# Reading a nanobody interface on a SnoaL-like protein

## The target and its site

The target was a SnoaL-like domain-containing protein from Paracoccaceae, and the sequence used may represent a single domain of it. The binder was a nanobody (VHH).

Target sequence: MRLLNKDEIVKLANSYAKAWTAHDGAAVAGHFADHGTAEVNGAEPVKGHAAIAELTTALFEMFADLHMMCDDIRISGHNAVVTWTFYGHHADNAKFAKISGWEEWTLTDDLKIARSRRWYDPEDLIEQCGEAAAQMN

Starting nanobody: QVQLQESGGGLVQPGGSLRLSCIASGRLSDTYLLGWFRQVPGKERTFVSGIRWDGDTTYYVNSVKGRFTISRDRAKNTVYLQMNSLKPEDTAVYYCAATLEGYEADYWGQGTQVTVSS

Computed backbone of the complex, before any changes:
């Protein structure tokens, strides 16, 4: 296993957040390894770029101006934890939501996300924008 | 500090069109999104549309998609909202807003009234 450059991992996190904010599902997925997986709140992981892009695009359709900020990152070897804030207005009812959470990454030697596990409190989202609007899984 | 000045509101019949303008001035380097909110008396301001300050990415709530178009003139620091196929439920005071990253909106214009009525 290669020693990864911490500055390059920080750049990966910033590039990832920019892709989310640009509403570019293919660019988000491009940060993953070819067979990389993404999991949200313990649900069944999706695998591969097409599935990850589809999952990501569904979120853009749900929140009109979805934005992602990378708040902090902790790095140890090939593992990283990115704390983030997602915010935006629900596309149907225009209610504002701001949810903080984190994403756990296992990285490949070529700085791709092999595994991503995202965690946030879904009750917080429901309180902000309503139960029907909060079905993001 | 950002200052915002709206114009272009008025009275229009259902199915009509209006174009709102928002001139932005001041320290815009911290601005993330310029956008439009609207408010019916007695209710909260609600997001309508926005445009990224650092690019051309645009956002719309579903109730206005296909009818409203946000755009900007970088040379004039002006953001436009072209409102077509207007409906009575679009009646509101429309506010231009500037958003810093991580906030709903930080700076507001004075508002311009749009009334859609027969």
């Amino acid at each position: 296993m290669r020693l990864l450059n911490k500055d390059e991992i920080v750049k990966l996190a910033n590039s990832y957040a920019k892709a989310w904010t640009a509403h570019d599902g293919a660019a988000v997925a491009g940060h993953f390894a070819d067979h990389g997986t993404a999991e949200v709140n313990g649900a069944e992981p999706v695998k591969g770029h097409a599935a990850i892009a589809e999952l990501t695009t569904a979120l853009f359709e749900m929140f009109a101006d979805l934005h992602m900020m990378c708040d902090d990152i902790r790095i140890s070897g090939h593992n990283a934890v990115v704390t983030w804030t997602f915010y935006g207005h629900h596309a149907d009812n225009a209610k504002f939501a701001k949810i903080s959470g984190w994403e756990e990454w296992t990285l490949t030697d070529d700085l791709k996300i092999a595994r991503s596990r995202r965690w946030y409190d879904p009750e917080d989202l429901i309180e902000q924008c309503g139960e029907a609007a909060a079905q993001m899984n | 500090q950002v200052q915002l000045q709206e114009s272009g509101g008025g009275l229009v019949q259902p199915g009509g069109s209006l174009r709102l303008s928002c001139i932005a001035s001041g320290r815009l380097s911290d601005t993330y999104l310029l956008g439009w909110f609207r408010q019916v008396p007695g209710k909260e301001r609600t997001f309508v549309s926005g445009i990224r300050w650092d690019g051309d990415t645009t956002y719309y709530v579903n109730s206005v998609k296909g009818r409203f178009t946000i755009s900007r003139d970088r040379a004039k620091n002006t953001v436009y909202l072209q409102m077509n196929s207007l409906k009575p439920e679009d009646t509101a005071v429309y506010y231009c807003a500037a958003t810093l990253e991580g906030y709903e909106a930080d700076y507001w214009g004075q508002g311009t009234q749009v009334t859609v009525s027969s």

Residues were numbered sequentially along each chain, not by an antibody scheme. On the target, the site combined helix residues (Thr21, Ala22, Glu61), strand residues (His67, Met69, Tyr87, His89, His90, Ala94, Phe96, Lys98) and loop residues (His23, Ala64, Asp65, Ala91, Asp92).

Nothing here was measured: all structures and binding effects were computational predictions. Each mutant carried one substitution and was compared with the working design, meaning the best design up to that point.

## Binder positions 52 and 99

With Arg52→Leu in CDR2, the predicted hold of the binder on the target tightened. The arginine had rested against the target's Thr21, whereas the leucine lay against His67. Elsewhere, the binder's Thr99 gained contact with the target's His89, and its Tyr32 lost a hydrogen bond to His67. A medium-sized nonpolar side chain may have suited this spot because it could cover a ring or a methyl group without shielding a charge from water. Leu52 was carried into the working design.

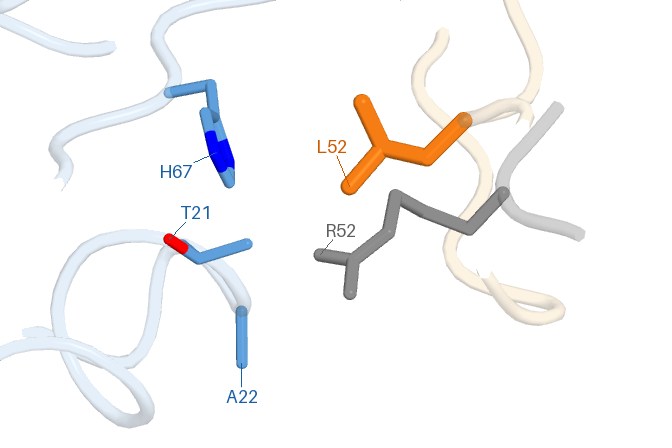
Arg52→Leu is shown beside the target's Thr21, Ala22 and His67, with the old side chain gray, the new one orange and target residues blue. Throughout, dashed lines are the polar contacts of just the one model drawn; a bond that most other predictions lack is treated as absent in the text.

The binder was next modified through Thr99→Ser in CDR3, and its computed affinity rose sharply. The threonine had touched the target's His89 and Phe96, but the serine, one methyl group smaller, made no lasting contact. The pose shifted: the binder's Tyr32 recovered its hydrogen bond to His67, its Phe47 met His89 and its Thr57 met Ala22. Meanwhile, the binder's framework residues Phe37, Glu44 and Arg45 gave up contacts with the target's Asn93 and Ala94, including a backbone hydrogen bond. Removing the methyl group plausibly let the whole nanobody settle more favorably, so a local loss could accompany an overall gain. Ser99 joined Leu52 in the working design.

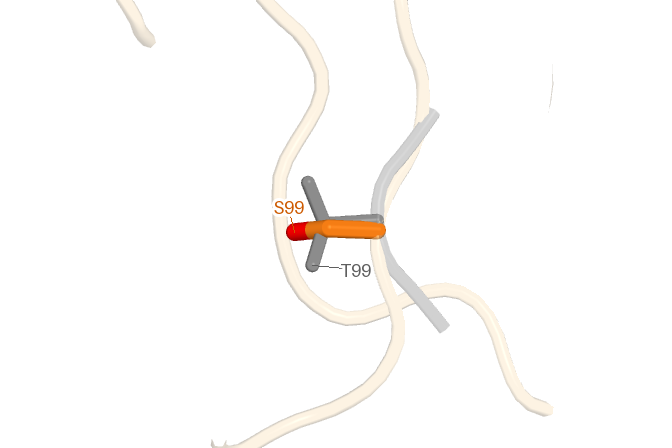
Thr99→Ser is shown with the old binder overlaid on the new pose and no target residue near enough to draw.

## The binder's loops against the strands and helix

The Tyr32→Leu mutant, altered in CDR1, was expected to bind far less avidly than the working design. The tyrosine had both lain against the target's His67 and hydrogen-bonded to it, while the leucine touched Tyr87 instead. The pose moved, restoring framework contacts with the target's Asn93 and Ala94 and bringing the binder's Leu52 against His67. However, the binder's Phe47, Thr57 and Tyr59 parted from His89, Ala22 and His67, respectively. Lacking both ring and hydroxyl, leucine apparently could not hold the earlier arrangement, and the substitution was dropped.

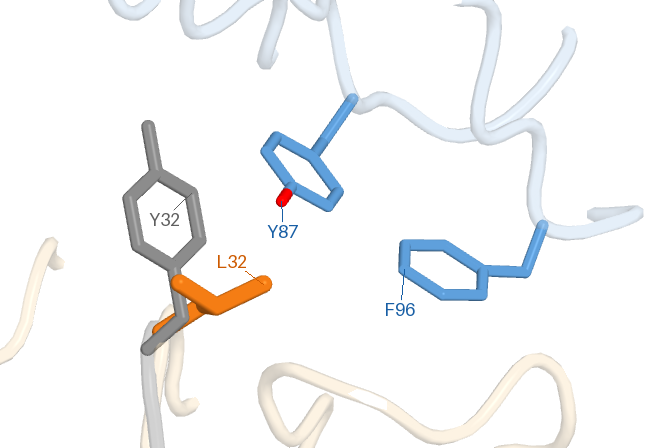
Tyr32→Leu is shown near the target's Tyr87 and Phe96, with the old binder overlaid on the new pose.

When Gly102→Arg was put into CDR3, predicted affinity fell steeply. The glycine had hydrogen-bonded through its backbone to the target's Tyr87 and Lys98, but the arginine formed no stable contact. The binder's Glu101 also lost Met69 and its Glu104 lost His89, although its Tyr103 gained contact with Phe96. Glycine permits close approaches and backbone angles that other residues disfavor, and the loop probably relied on that freedom. Gly102 stayed.

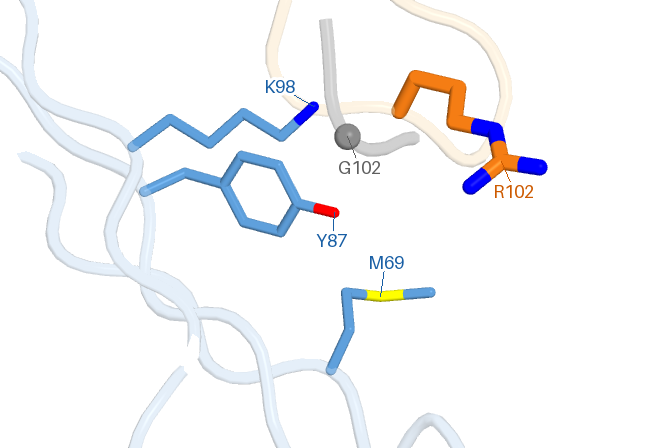
Gly102→Arg is shown with the target's Met69, Tyr87 and Lys98.

The computed effect of Tyr59→Thr, in CDR2, was strongly detrimental. The tyrosine had hydrogen-bonded to the backbone of the target's Thr21 while nestling against His23, Ala64, Asp65 and His67. The mutant could not be placed on the target reliably, so its contacts could not be read. Threonine also has a hydroxyl, but was presumably too short to deliver it to the same place or to cover the same surface. Tyr59 was kept.

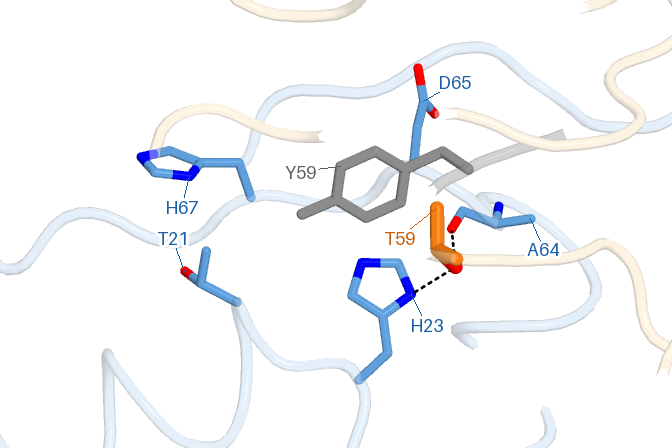
Tyr59→Thr is shown with the target's Thr21, His23, Ala64, Asp65 and His67.

Tyr32→Asn, when placed in the working design, shifted predicted binding very unfavorably. Asparagine can form hydrogen bonds, yet it kept neither the tyrosine's bond to the target's His67 nor any other persistent contact. The losses extended to CDR3, where the binder's Glu101 left Met69 and its Gly102 lost the backbone bonds to Tyr87 and Lys98. Polarity without the reach of a ring was apparently insufficient, and the mutant was set aside.

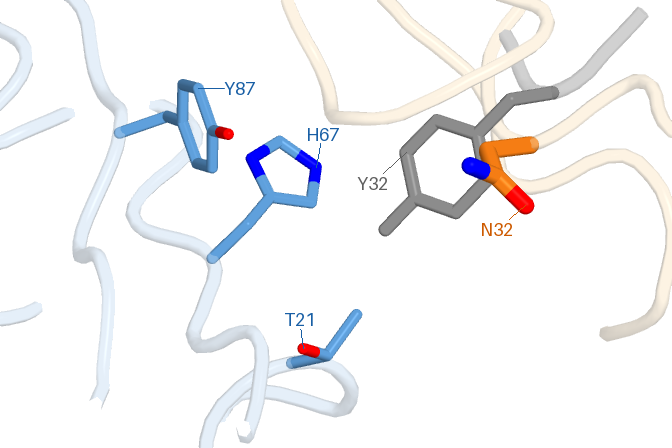
Tyr32→Asn is shown with the target's Thr21, His67 and Tyr87.

## Around the target's His67 and Tyr87

With Gly102→Asp, the modelled grip on the target loosened greatly. An acidic side chain might have been expected to pair with the target's Lys98, but the aspartate only grazed Phe96, and the glycine's backbone bonds to Tyr87 and Lys98 disappeared. In the shifted pose, the binder's Tyr32 traded its hydrogen bond to His67 for contact with Tyr87. Framework contacts with the target's Asn93 and Ala94 returned, while the binder's Phe47 and Thr57 lost His89 and Ala22. Since both charges fared badly at position 102, the likelier problem was having a side chain at all. The glycine remained.

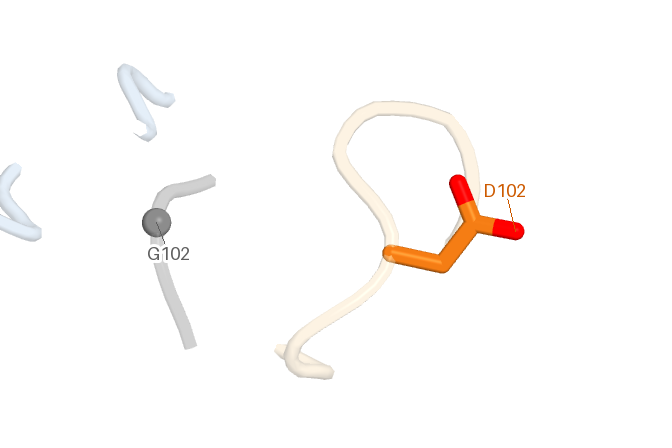
Gly102→Asp is shown with the old binder overlaid on the new pose and no target residue within drawing range.

The binder was then changed through Tyr59→Trp, and its predicted affinity dropped markedly. No trustworthy pose emerged to set against the tyrosine's fit between the target's Thr21 and His67. Tryptophan is aromatic, but it is wider and holds its hydrogen-bond donor in a different place. Taken with the threonine result, this suggested a need for a particular shape rather than simply for bulk. The tryptophan was not adopted.

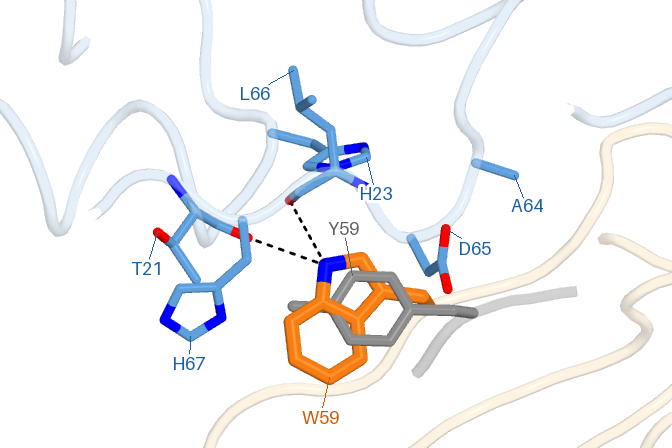
Tyr59→Trp is shown with the target's Thr21, His23, Ala64, Asp65, Leu66 and His67.

The Leu33→Phe mutant, altered in CDR1, was predicted to bind much more weakly than the working design. The leucine had only brushed the target's His67, whereas the phenylalanine pressed against Asp65 and His89. The pose shifted much as it had with Gly102→Asp: the binder's Tyr32 moved to Tyr87, the framework met Asn93 and Ala94, and the Tyr32 hydrogen bond, the Phe47 contact with His89 and the Thr57 contact with Ala22 were lost. The larger ring may have won its own contacts by displacing the rest of the binder. Leu33 was retained.

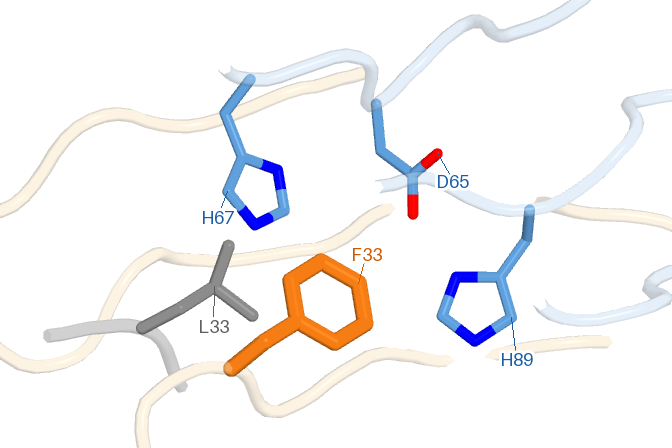
Leu33→Phe is shown with the target's Asp65, His67 and His89.

When Tyr32→Met was introduced, computed affinity declined severely. The model found no dependable placement for this mutant, so no new contacts could be assigned. Methionine is long but flexible, and it probably could supply neither the flat face nor the hydroxyl that the tyrosine had offered the target's His67. The working design was unchanged.

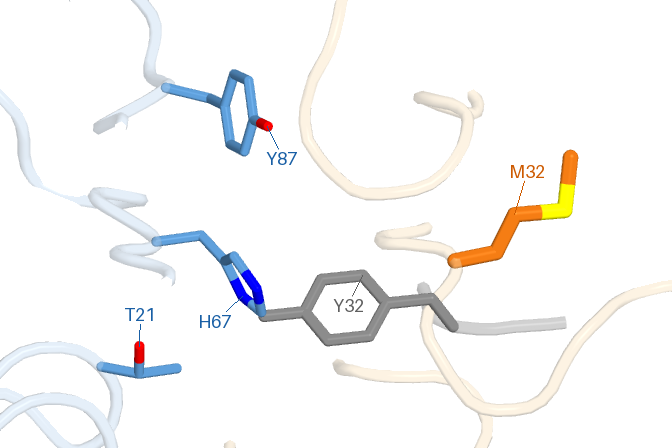
Tyr32→Met is shown with the target's Thr21, His67 and Tyr87.

For Tyr103→Pro in CDR3, the predicted effect on affinity was highly detrimental. The tyrosine had made only glancing contact with the target's Tyr87 and Phe96, while the proline sat against Asp65, His67 and Tyr87. Its neighbors paid for this: the binder's Gly102 lost its backbone bonds to Tyr87 and Lys98, and its Glu104 lost a hydrogen bond to His89. Proline restricts the backbone and lacks an amide hydrogen, so it likely reshaped the loop. The proline was discarded.

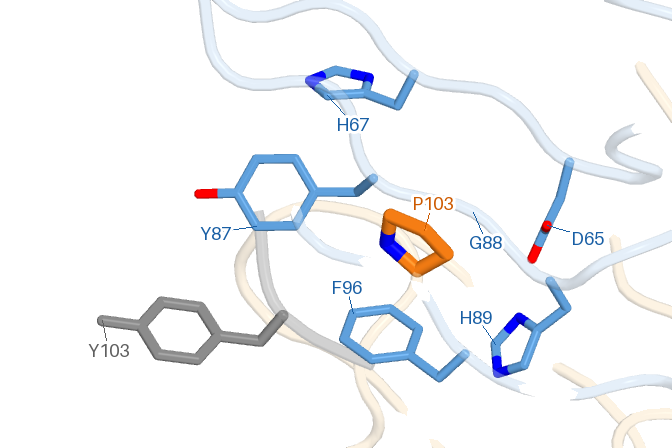
Tyr103→Pro is shown near the target's Asp65, His67, Tyr87, His89 and Phe96, with the old binder overlaid on the new pose.

## The helix edge at the target's Thr21 and Ala22

Placing Thr57→Ser in CDR2 of the working design moved predicted binding in a strongly unfavorable direction. The threonine had rested on the target's Ala22, but the serine merely skimmed Thr21 and Ala22. The binder's Tyr59 also lost contact with His67, and hydrogen bonds from its Gly102 to Lys98 and its Glu104 to His89 vanished. The methyl group may have steadied the binder against the helix, so the same chemical change that helped at position 99 hurt here. Thr57 stayed.

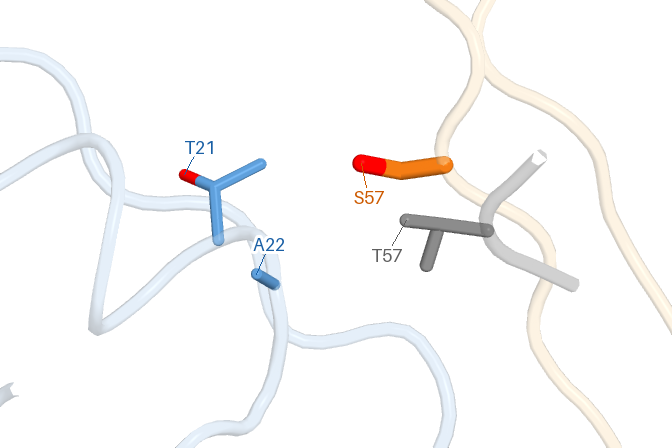
Thr57→Ser is shown with the target's Thr21 and Ala22.

With Tyr59→Phe, the binder's computed hold slackened considerably. The ring still lay against the target's His23, Asp65 and His67, but the hydrogen bond to the Thr21 backbone and the contact with Ala64 were gone. The binder's Tyr32 also lost its bond to His67, and its Thr57 left Ala22. Because only the hydroxyl had been removed, this mutant pointed to that group, held at the end of a ring, as the feature all the replacements had failed to reproduce. Tyr59 was again kept.

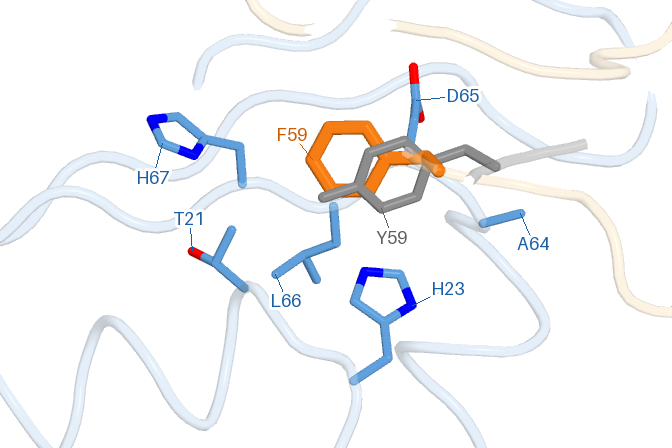
Tyr59→Phe is shown with the target's Thr21, His23, Ala64, Asp65, Leu66 and His67.

Through Tyr32→Phe the binder was modified in CDR1, and its expected affinity fell a long way. The phenylalanine touched the target's His67 and Thr21 but could not form the tyrosine's hydrogen bond, and the binder's Tyr59 lost contact with His67. Alongside the leucine, asparagine and methionine results, this suggested that position 32 needed ring and hydroxyl together. The tyrosine remained.

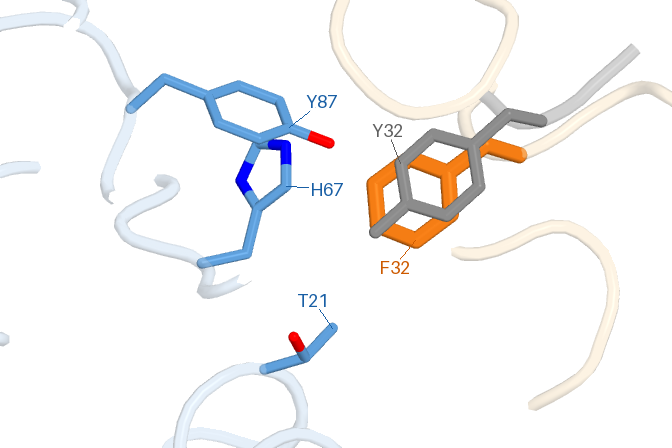
Tyr32→Phe is shown with the target's Thr21, His67 and Tyr87.

The Leu52→Thr mutant was expected to bind far less tightly than the working design. In the pose adopted since Thr99→Ser, the leucine had leaned on the target's Thr21, whereas the threonine held no consistent contact. With arginine also inferior to leucine, the position seemed to prefer a nonpolar side chain long enough to reach the target. Leu52 was retained.

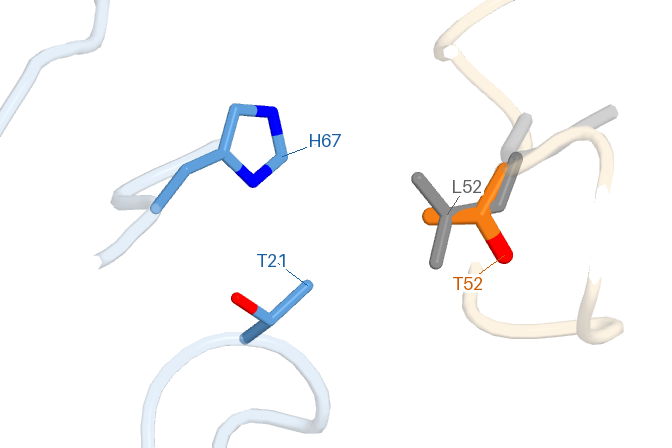
Leu52→Thr is shown with the target's Thr21 and His67.

## What this target wanted from a binder

The best design overall carried Arg52→Leu and Thr99→Ser. It was predicted to bind far better than the starting nanobody, and its interface was modelled with confidence.

Final nanobody: QVQLQESGGGLVQPGGSLRLSCIASGRLSDTYLLGWFRQVPGKERTFVSGILWDGDTTYYVNSVKGRFTISRDRAKNTVYLQMNSLKPEDTAVYYCAASLEGYEADYWGQGTQVTVSS

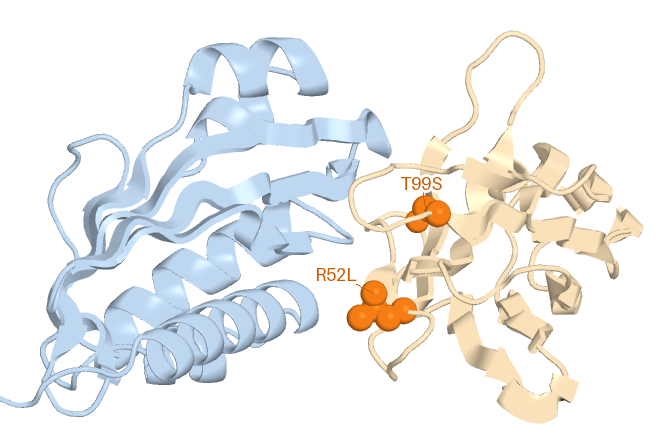
The whole final complex is shown with the target pale blue, the binder pale orange and the side chains that differ from the start as orange spheres.

The predictions favored tyrosine at binder positions 32 and 59, each offering a ring to the target's His67 and a hydrogen bond, to His67 and the Thr21 backbone respectively. Against the helix, they favored the nonpolar reach of Leu52 toward Thr21 and the methyl-bearing Thr57 against Ala22. In CDR3, they favored a small serine at 99 and glycine at 102, whose backbone bonded to the target's Tyr87 and Lys98.

Other binder residues supported the interface, although their preferences went untested. Glu101 met the target's Met69, and Glu104 met His89 and Phe96. In the framework, Phe37 and Phe47 lay against His89, Thr46 touched Ala94, and Asn62 hydrogen-bonded to Ala91 and Asp92.

The predictions argued against replacing either of those tyrosines, shortening binder residue 52 or 57, enlarging 33, adding a charged side chain at 102 or placing proline at 103. Above all, they favored side chains that let the whole interface sit well over those that gained local contacts at their neighbors' expense.